User: The target is SPRY domain-containing protein 7: MGEKYGDRNDVVIVKSGKRICGTGSALSNAPIAQDKAYFEIKLQSTGVWGVGLATKLCDMSTVPLGNNKDSWVIRHDGVLYHNNEEKGKLPEVPQEGDILGLTYDHVELNFFLNGKPLNNPLMGIKGTVFPVFYGQ

The starting binder is: QEIDESASWLQLVMIFYLSSEEAVEKIREKARELEESNEDIRAFPSAARLPDGETYRLEIELYIRQN

Predicted complex (target, then binder):
């Protein structure tokens, strides 16, 4: 993989969307610059969640993310979303105990399951983006 | 703050690979800010330096209260 996410100004992510299944985060990270970014999420329980990238304009209090033009996420059911549209579906649905890896190289957001590339990228990501997650 | 065992929590661990202690501390600070601003989130960061001596692996255990 390329460079590690966060080599410059790393910040995180997101509040729970308890009432409207919303989640929000102020991410004061330096932008994912010219290098490849990487982070992982380990699924410790079953549930309704999503993880991906969002711009600072994203409404973090309204979930599920991927419902607007400012977020690009993979959700718990393996479906990829942006702008309230299904953009693809992973060949394997992430399960409890799995580690989901995300890489972003300013062209593609790619996904890995337990180290295995899934070859199902999200494209068309625009603007300065930050890691984001939500849970319901 | 402790995890209320009578509630249902979604559990995730976010994992970052960082090149400096400064980067680790920025994310620790964000985790504290998230807990302070959101009663439905608990965040437990922990970091370890990897054997290469140059990489910090930061895990953030996240608990998100469910409906």
């Amino acid at each position: 993989m390329g460079e590690k996410y966060g080599d410059r100004n790393d910040v995180v992510i997101v509040k729970s969307g308890k009432r409207i299944c919303g989640t929000g985060s102020a991410l004061s990270n330096a932008p994912i610059a010219q290098d490849k970014a990487y982070f992982e999420i380990k699924l410790q329980s079953t549930g309704v969640w999503g993880v991906g990238l969002a711009t600072k304009l994203c409404d973090m209090s309204t979930v599920p993310l991927g419902n607007n033009k400012d977020s690009w996420v993979i959700r718990h059911d393996g479906v990829l979303y942006h702008n309230n549209e299904e953009k693809g579906k992973l060949p394997e649905v992430p399960q409890e105990g799995d580690i989901l890896g995300l890489t972003y190289d300013h062209v593609e957001l790619n996904f890995f399951l337990n180290g295995k590339p899934l070859n199902n990228p999200l494209m068309g990501i625009k603007g300065t983006v930050f890691p984001v997650f939500y849970g319901q | 703050q402790e995890i209320d065992e009578s509630a249902s929590w979604l559990q995730l661990v976010m994992i970052f690979y960082l090149s400096s202690e400064e980067a680790v501390e920025k994310i620790r600070e964000k985790a504290r800010e998230l807990e302070e601003s959101n009663e439905d989130i608990r965040a437990f960061p922990s970091a370890a330096r990897l054997p290469d001596g140059e990489t910090y692996r930061l895990e953030i255990e996240l608990y998100i209260r469910q409906n």

Model: All structures and binding effects here are computed, not measured.

User: Are V13I, Y17F, I27L and L34F together expected to increase affinity? Binder Val13 touches target Lys42 and Gln44, and binder Tyr17 rests against target Tyr38 and hydrogen-bonds to Glu40. The binder's helical Ile27 and Leu34 only graze the target.

Model: No; a large decrease is expected. No reliable pose emerges. Removing the tyrosine hydroxyl that bonds to target Glu40 may contribute, but the swaps cannot be separated.

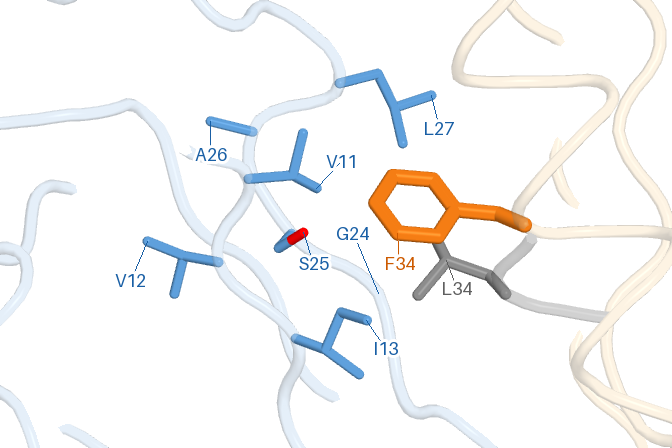
L34F near target Val12 and Gly24, with the old side chain gray, the new one orange and target residues blue. These views use one predicted model apiece and draw its polar contacts as dashes; only those that persist from model to model count as bonds in the text.

User: Would you expect I41R to help the starting binder engage? Its Ile41, on the second strand, touches target Ser16.

Model: No, it is predicted to hinder engagement. The arginine hydrogen-bonds to target Ser25, and binder Asp40 gains a salt bridge to target Lys15. However, the pose shifts, and the binder's first strand loses hydrogen bonds to target Ser45 and Glu40, plus contact with Leu43. Those losses probably outweigh the gains.

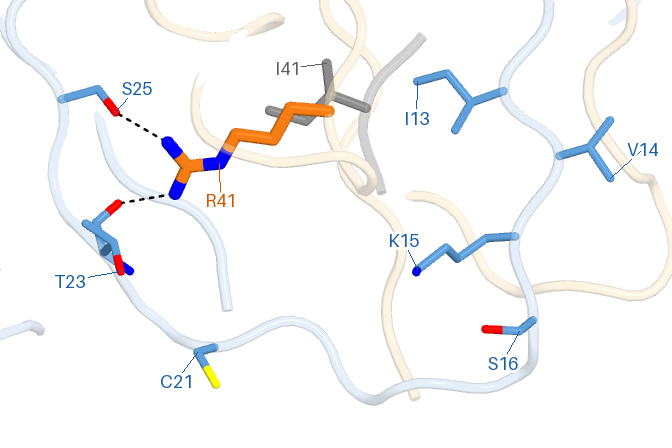
I41R with target Lys15, Ser16 and Ser25.

User: Do L12M, V13T, K26A and E61D compromise binding relative to the start? On the first strand, Leu12 nestles against target Ile41, Leu43 and Trp49, while binder Val13 pairs with target Lys42's backbone. Binder Lys26 and Glu61 make no lasting contact.

Model: No, this candidate is a predicted improvement and becomes the running best. In a shifted pose, the methionine retains target Ile41 and Trp49. The threonine keeps the backbone pairing and adds a hydrogen bond to target Gln44. Threonine suits strands, as valine does, and its hydroxyl may help, though no swap is isolated.

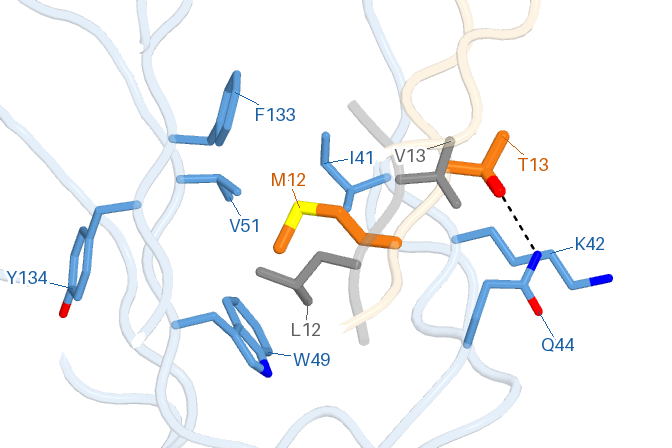
L12M and V13T with target Ile41, Lys42, Gln44 and Trp49.

User: Is the L10S, M14I, I64F candidate a gain or a loss? Binder Leu10 touches target Trp49 and Gly135; binder Met14, target Phe39, Ile41 and Phe133; and binder Ile64, on the third strand, target Phe133 and Gly135.

Model: Seemingly a large loss, as modelled. The binder sits differently: the serine bonds to target Gln136's backbone, the new isoleucine misses target Phe39, and the phenylalanine lies against target Lys15 and Gln136. Poorer coverage of the target's aromatic rings is a plausible cause.

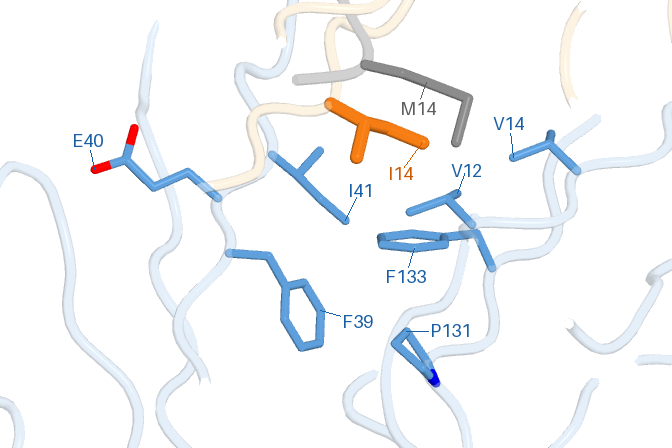
M14I with target Phe39, Ile41 and Phe133.

User: M14D alone, replacing that same methionine: good idea or bad idea?

Model: Bad idea; predicted binding drops sharply, with no dependable pose. Aspartate is short and charged, so it probably cannot fill the methionine's space and is costly to bury among nonpolar side chains.

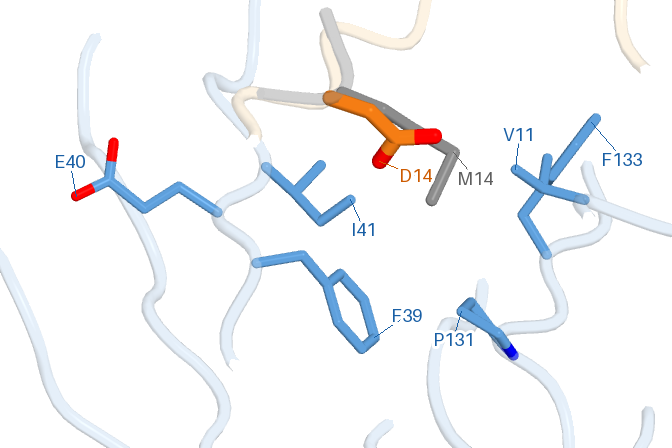
M14D laid onto the earlier pose, with target Phe39, Ile41 and Phe133.

User: Claim: M14R, A23K, L34M and L62P together beat the running best. Binder Met14, Leu34 and third-strand Leu62 all touch target Phe133, while binder Ala23 has no regular partner. Agree or disagree?

Model: Disagree; this is predicted to bind far worse, and it cannot be placed reliably. Arginine would bring charge into the hydrophobic patch, and proline could disrupt the strand because it lacks a backbone hydrogen-bond donor.

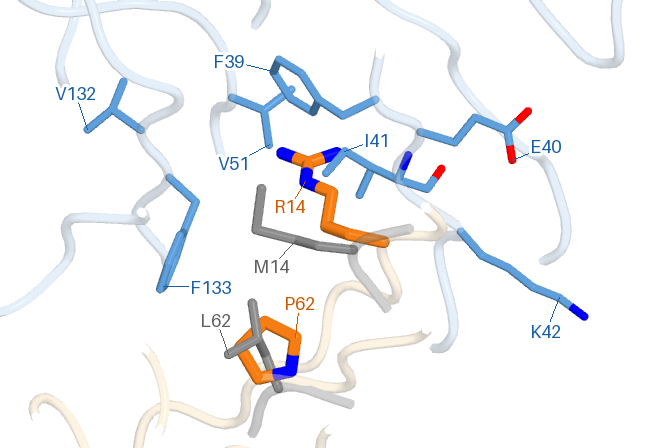
M14R and L62P laid onto the earlier pose, with target Phe39, Ile41 and Phe133.

User: Are Q11H, K30S and D40N expected to increase affinity? Binder Gln11 pairs with the backbone of target Gln44 and Ser45, binder Lys30 reaches from the helix to target Lys4, and the binder's loop residue Asp40 lacks a steady partner.

Model: Yes, an increase is expected, making this the running best. The histidine preserves the pairing, and the asparagine stays free. As the pose shifts, the serine settles against target Ile20 and hydrogen-bonds to its backbone. A smaller side chain may let the helix fit closer, but the credit belongs to the set.

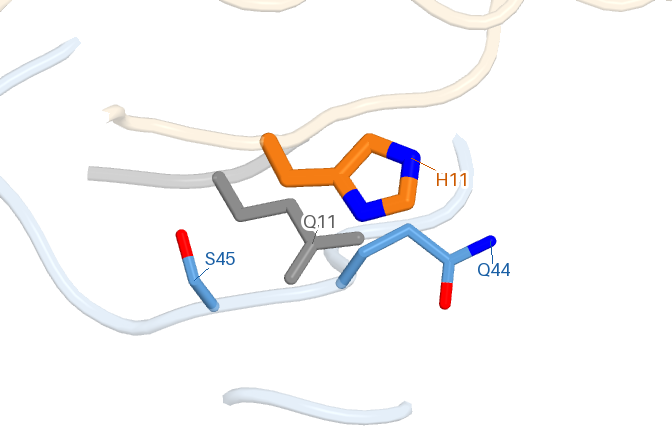
Q11H with target Gln44 and Ser45.

User: Would you expect L62R to help? The leucine lies against target Phe133.

Model: No, it is predicted to hinder engagement severely. The arginine still reaches that ring, but the pose shifts. Binder Phe16 gains target Pro131, while binder Ser30 loses its packing against target Ile20 and binder Gln66 its hydrogen bond to target Gln136. This spot probably prefers a compact, nonpolar side chain.

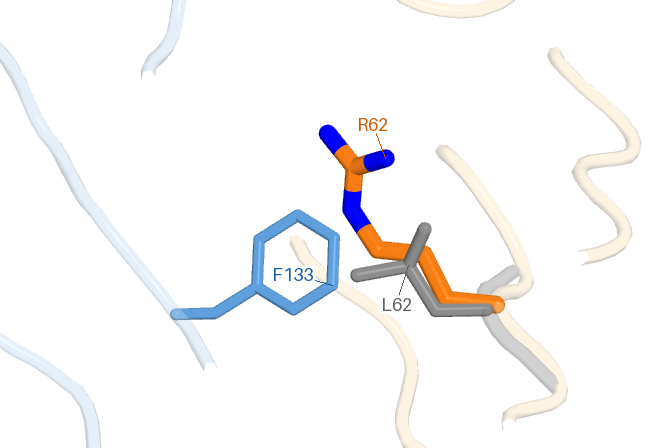
L62R beside target Phe133, with the old binder laid onto the new pose.

User: Do W9N, L10G and S30W compromise binding? The old tryptophan skims target Ser45, the leucine covers target Trp49 and Gly135, and the serine bonds to target Ile20.

Model: Yes, heavily, according to the prediction, which yields no trustworthy pose. Glycine may uncover target Trp49 and loosen the strand, while the new tryptophan may crowd the helix contact.

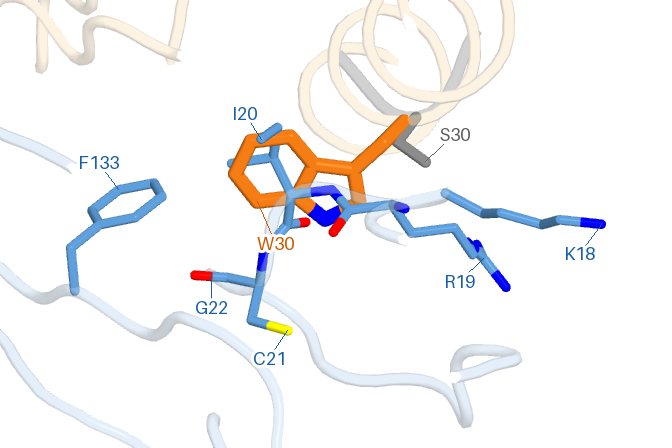
S30W laid onto the earlier pose, with target Arg19, Ile20 and Phe133.

User: Are S30K, L34F and I41L a gain or a loss, in your view? Binder Ser30 and Leu34 touch target Ile20, and binder Leu34 and Ile41 touch target Phe133.

Model: A predicted loss. In a shifted pose, the new leucine keeps target Phe133, but neither the lysine nor the phenylalanine holds a contact. The larger helix side chains may fit poorly here.

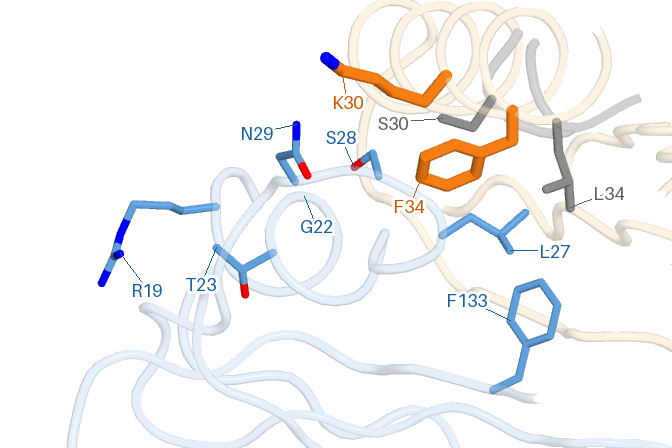
L34F and S30K with target Arg19, Leu27 and Phe133.

User: L34I alone, changing that leucine between target Ile20 and Phe133: good idea or bad idea?

Model: Good idea; predicted affinity rises, and this becomes the running best. The isoleucine keeps only target Phe133. The pose shifts, with the same gains and losses elsewhere as for L62R, so those do not explain the result. Isoleucine's different branching may simply fit better.

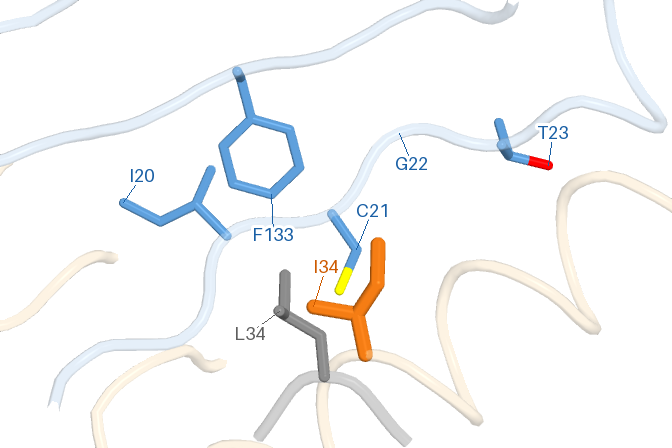
L34I with target Ile20 and Phe133.

User: Claim: I15K, F16L, A26I and N38L make a better binder. The old isoleucine pairs with and lies against target Glu40, the phenylalanine touches target Phe39 and Pro131, the alanine brushes target Asn29, and the asparagine meets target Arg19. Agree or disagree?

Model: Disagree; computed binding is far worse. The lysine keeps only the backbone pairing, binder Leu16 misses target Pro131, and binder Leu38 leaves target Arg19. The new isoleucine gains target Asn29 and Ala30, but binder Met14 loses target Phe39, and binder Ile34 and Ile41 lose target Phe133. Although binder Met12 now reaches that ring, the hydrophobic packing probably suffers overall.

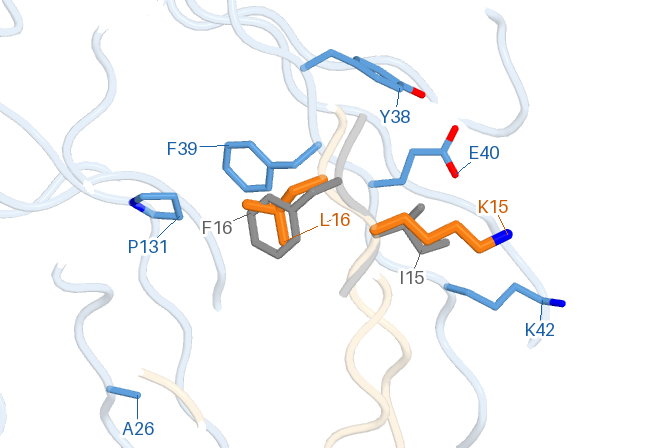
F16L and I15K with target Phe39, Glu40 and Pro131.

User: Are T13V, E39A, I41L and L62Q expected to increase affinity? The threonine bonds to target Gln44, the loop glutamate has no stable contact, and binder Ile41 and Leu62 touch target Phe133.

Model: No; a large decrease is expected, without a convincing pose. Valine cannot make threonine's side-chain hydrogen bond, and glutamine puts a polar group beside the aromatic ring. Either could matter.

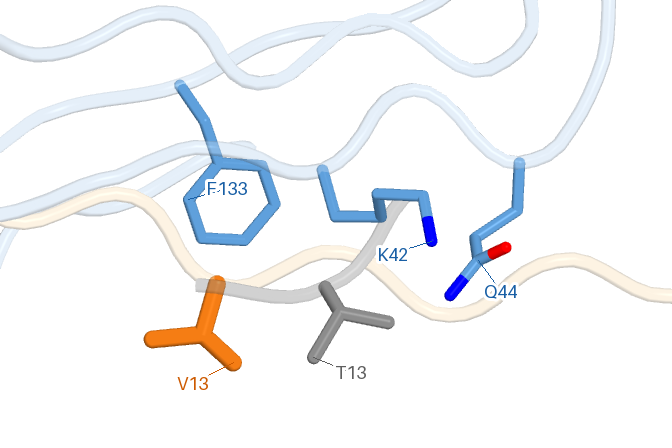
T13V laid onto the earlier pose, with target Lys42 and Gln44.

User: Would L18M, I41K and L62K help engagement? Binder Leu18 has no persistent contact, while the other two positions meet target Phe133.

Model: No, they are predicted to hinder it greatly. No clear pose forms. Placing two positive charges in a nonpolar cluster is the likely difficulty, consistent with L62R.

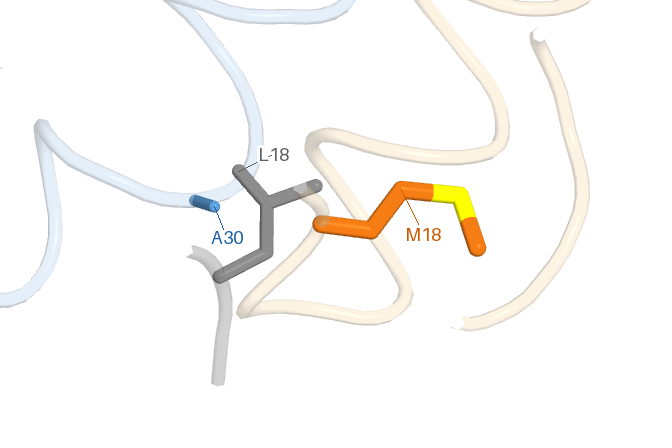
L18M laid onto the earlier pose, with target Ala30.

User: Do T13E, L62W, I64A and R65Y compromise binding? The threonine bonds to target Lys42 and Gln44, the leucine and isoleucine share target Phe133, and the arginine is unengaged.

Model: Yes, modelled binding falls steeply. The glutamate keeps both bonds and the tryptophan touches target Leu27 and Phe133, but the alanine moves to target Ile20, which the tyrosine only grazes. In this shifted pose, binder Met12 loses target Trp49 and binder Met14 loses target Phe39. Redistributing bulk on the third strand may unseat the first.

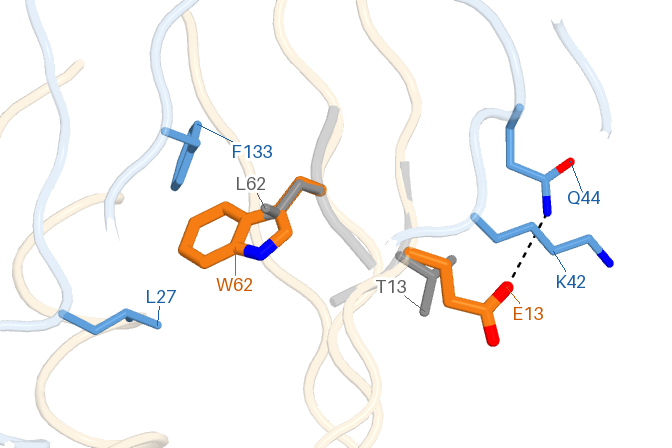
T13E and L62W with target Leu27, Lys42, Gln44 and Phe133, the old binder laid onto the new pose.

User: Are H11F, D61L and I64H a gain or a loss? The histidine pairs with target Gln44 and Ser45, the aspartate brushes target Gln44, and the isoleucine covers target Phe133 and Gly135.

Model: A large predicted loss. The phenylalanine reaches target Phe133 but loses the Ser45 pairing, the new histidine moves to target Gly22 and Thr23, and the leucine finds no partner. Binder Leu10 also leaves target Trp49. The swaps may together pull the strands out of position.

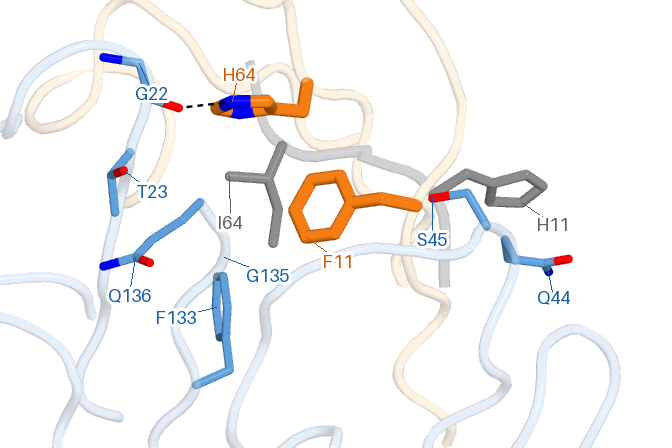
H11F and I64H with target Gly22, Gln44, Ser45 and Phe133.

User: Which design is best overall, and what does this target want?

Model: The best carries L12M, V13T, K26A, E61D, Q11H, K30S, D40N and L34I, and is predicted to bind far better than the start, with a confidently modelled interface: QEIDESASWLHMTMIFYLSSEEAVEAIRESAREIEESNENIRAFPSAARLPDGETYRLEIDLYIRQN

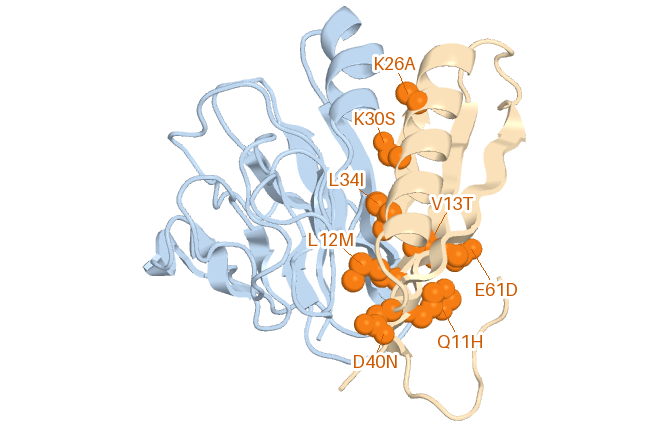
The whole final complex, with the target pale blue, the binder pale orange and side chains that differ from the start as orange spheres.

The predictions favor a binder strand whose residues 11, 13 and 15 pair with the backbone of target Glu40 through Ser45. On one face, nonpolar binder Leu10, Met12, Met14 and Phe16 cover target Trp49, Ile41, Phe39 and Pro131. On the other, binder Thr13 and Tyr17 offer hydroxyls to target Gln44 and Glu40.

They also favor medium-sized aliphatic side chains at binder positions 34, 41, 62 and 64, gathered around target Phe133. Single swaps argue most clearly against charge at binder positions 14, 41 and 62. Combined swaps suggest, less certainly, avoiding small residues at 10, bulky ones at 30, aromatic rings at 34, 62 or 64, and proline within a strand.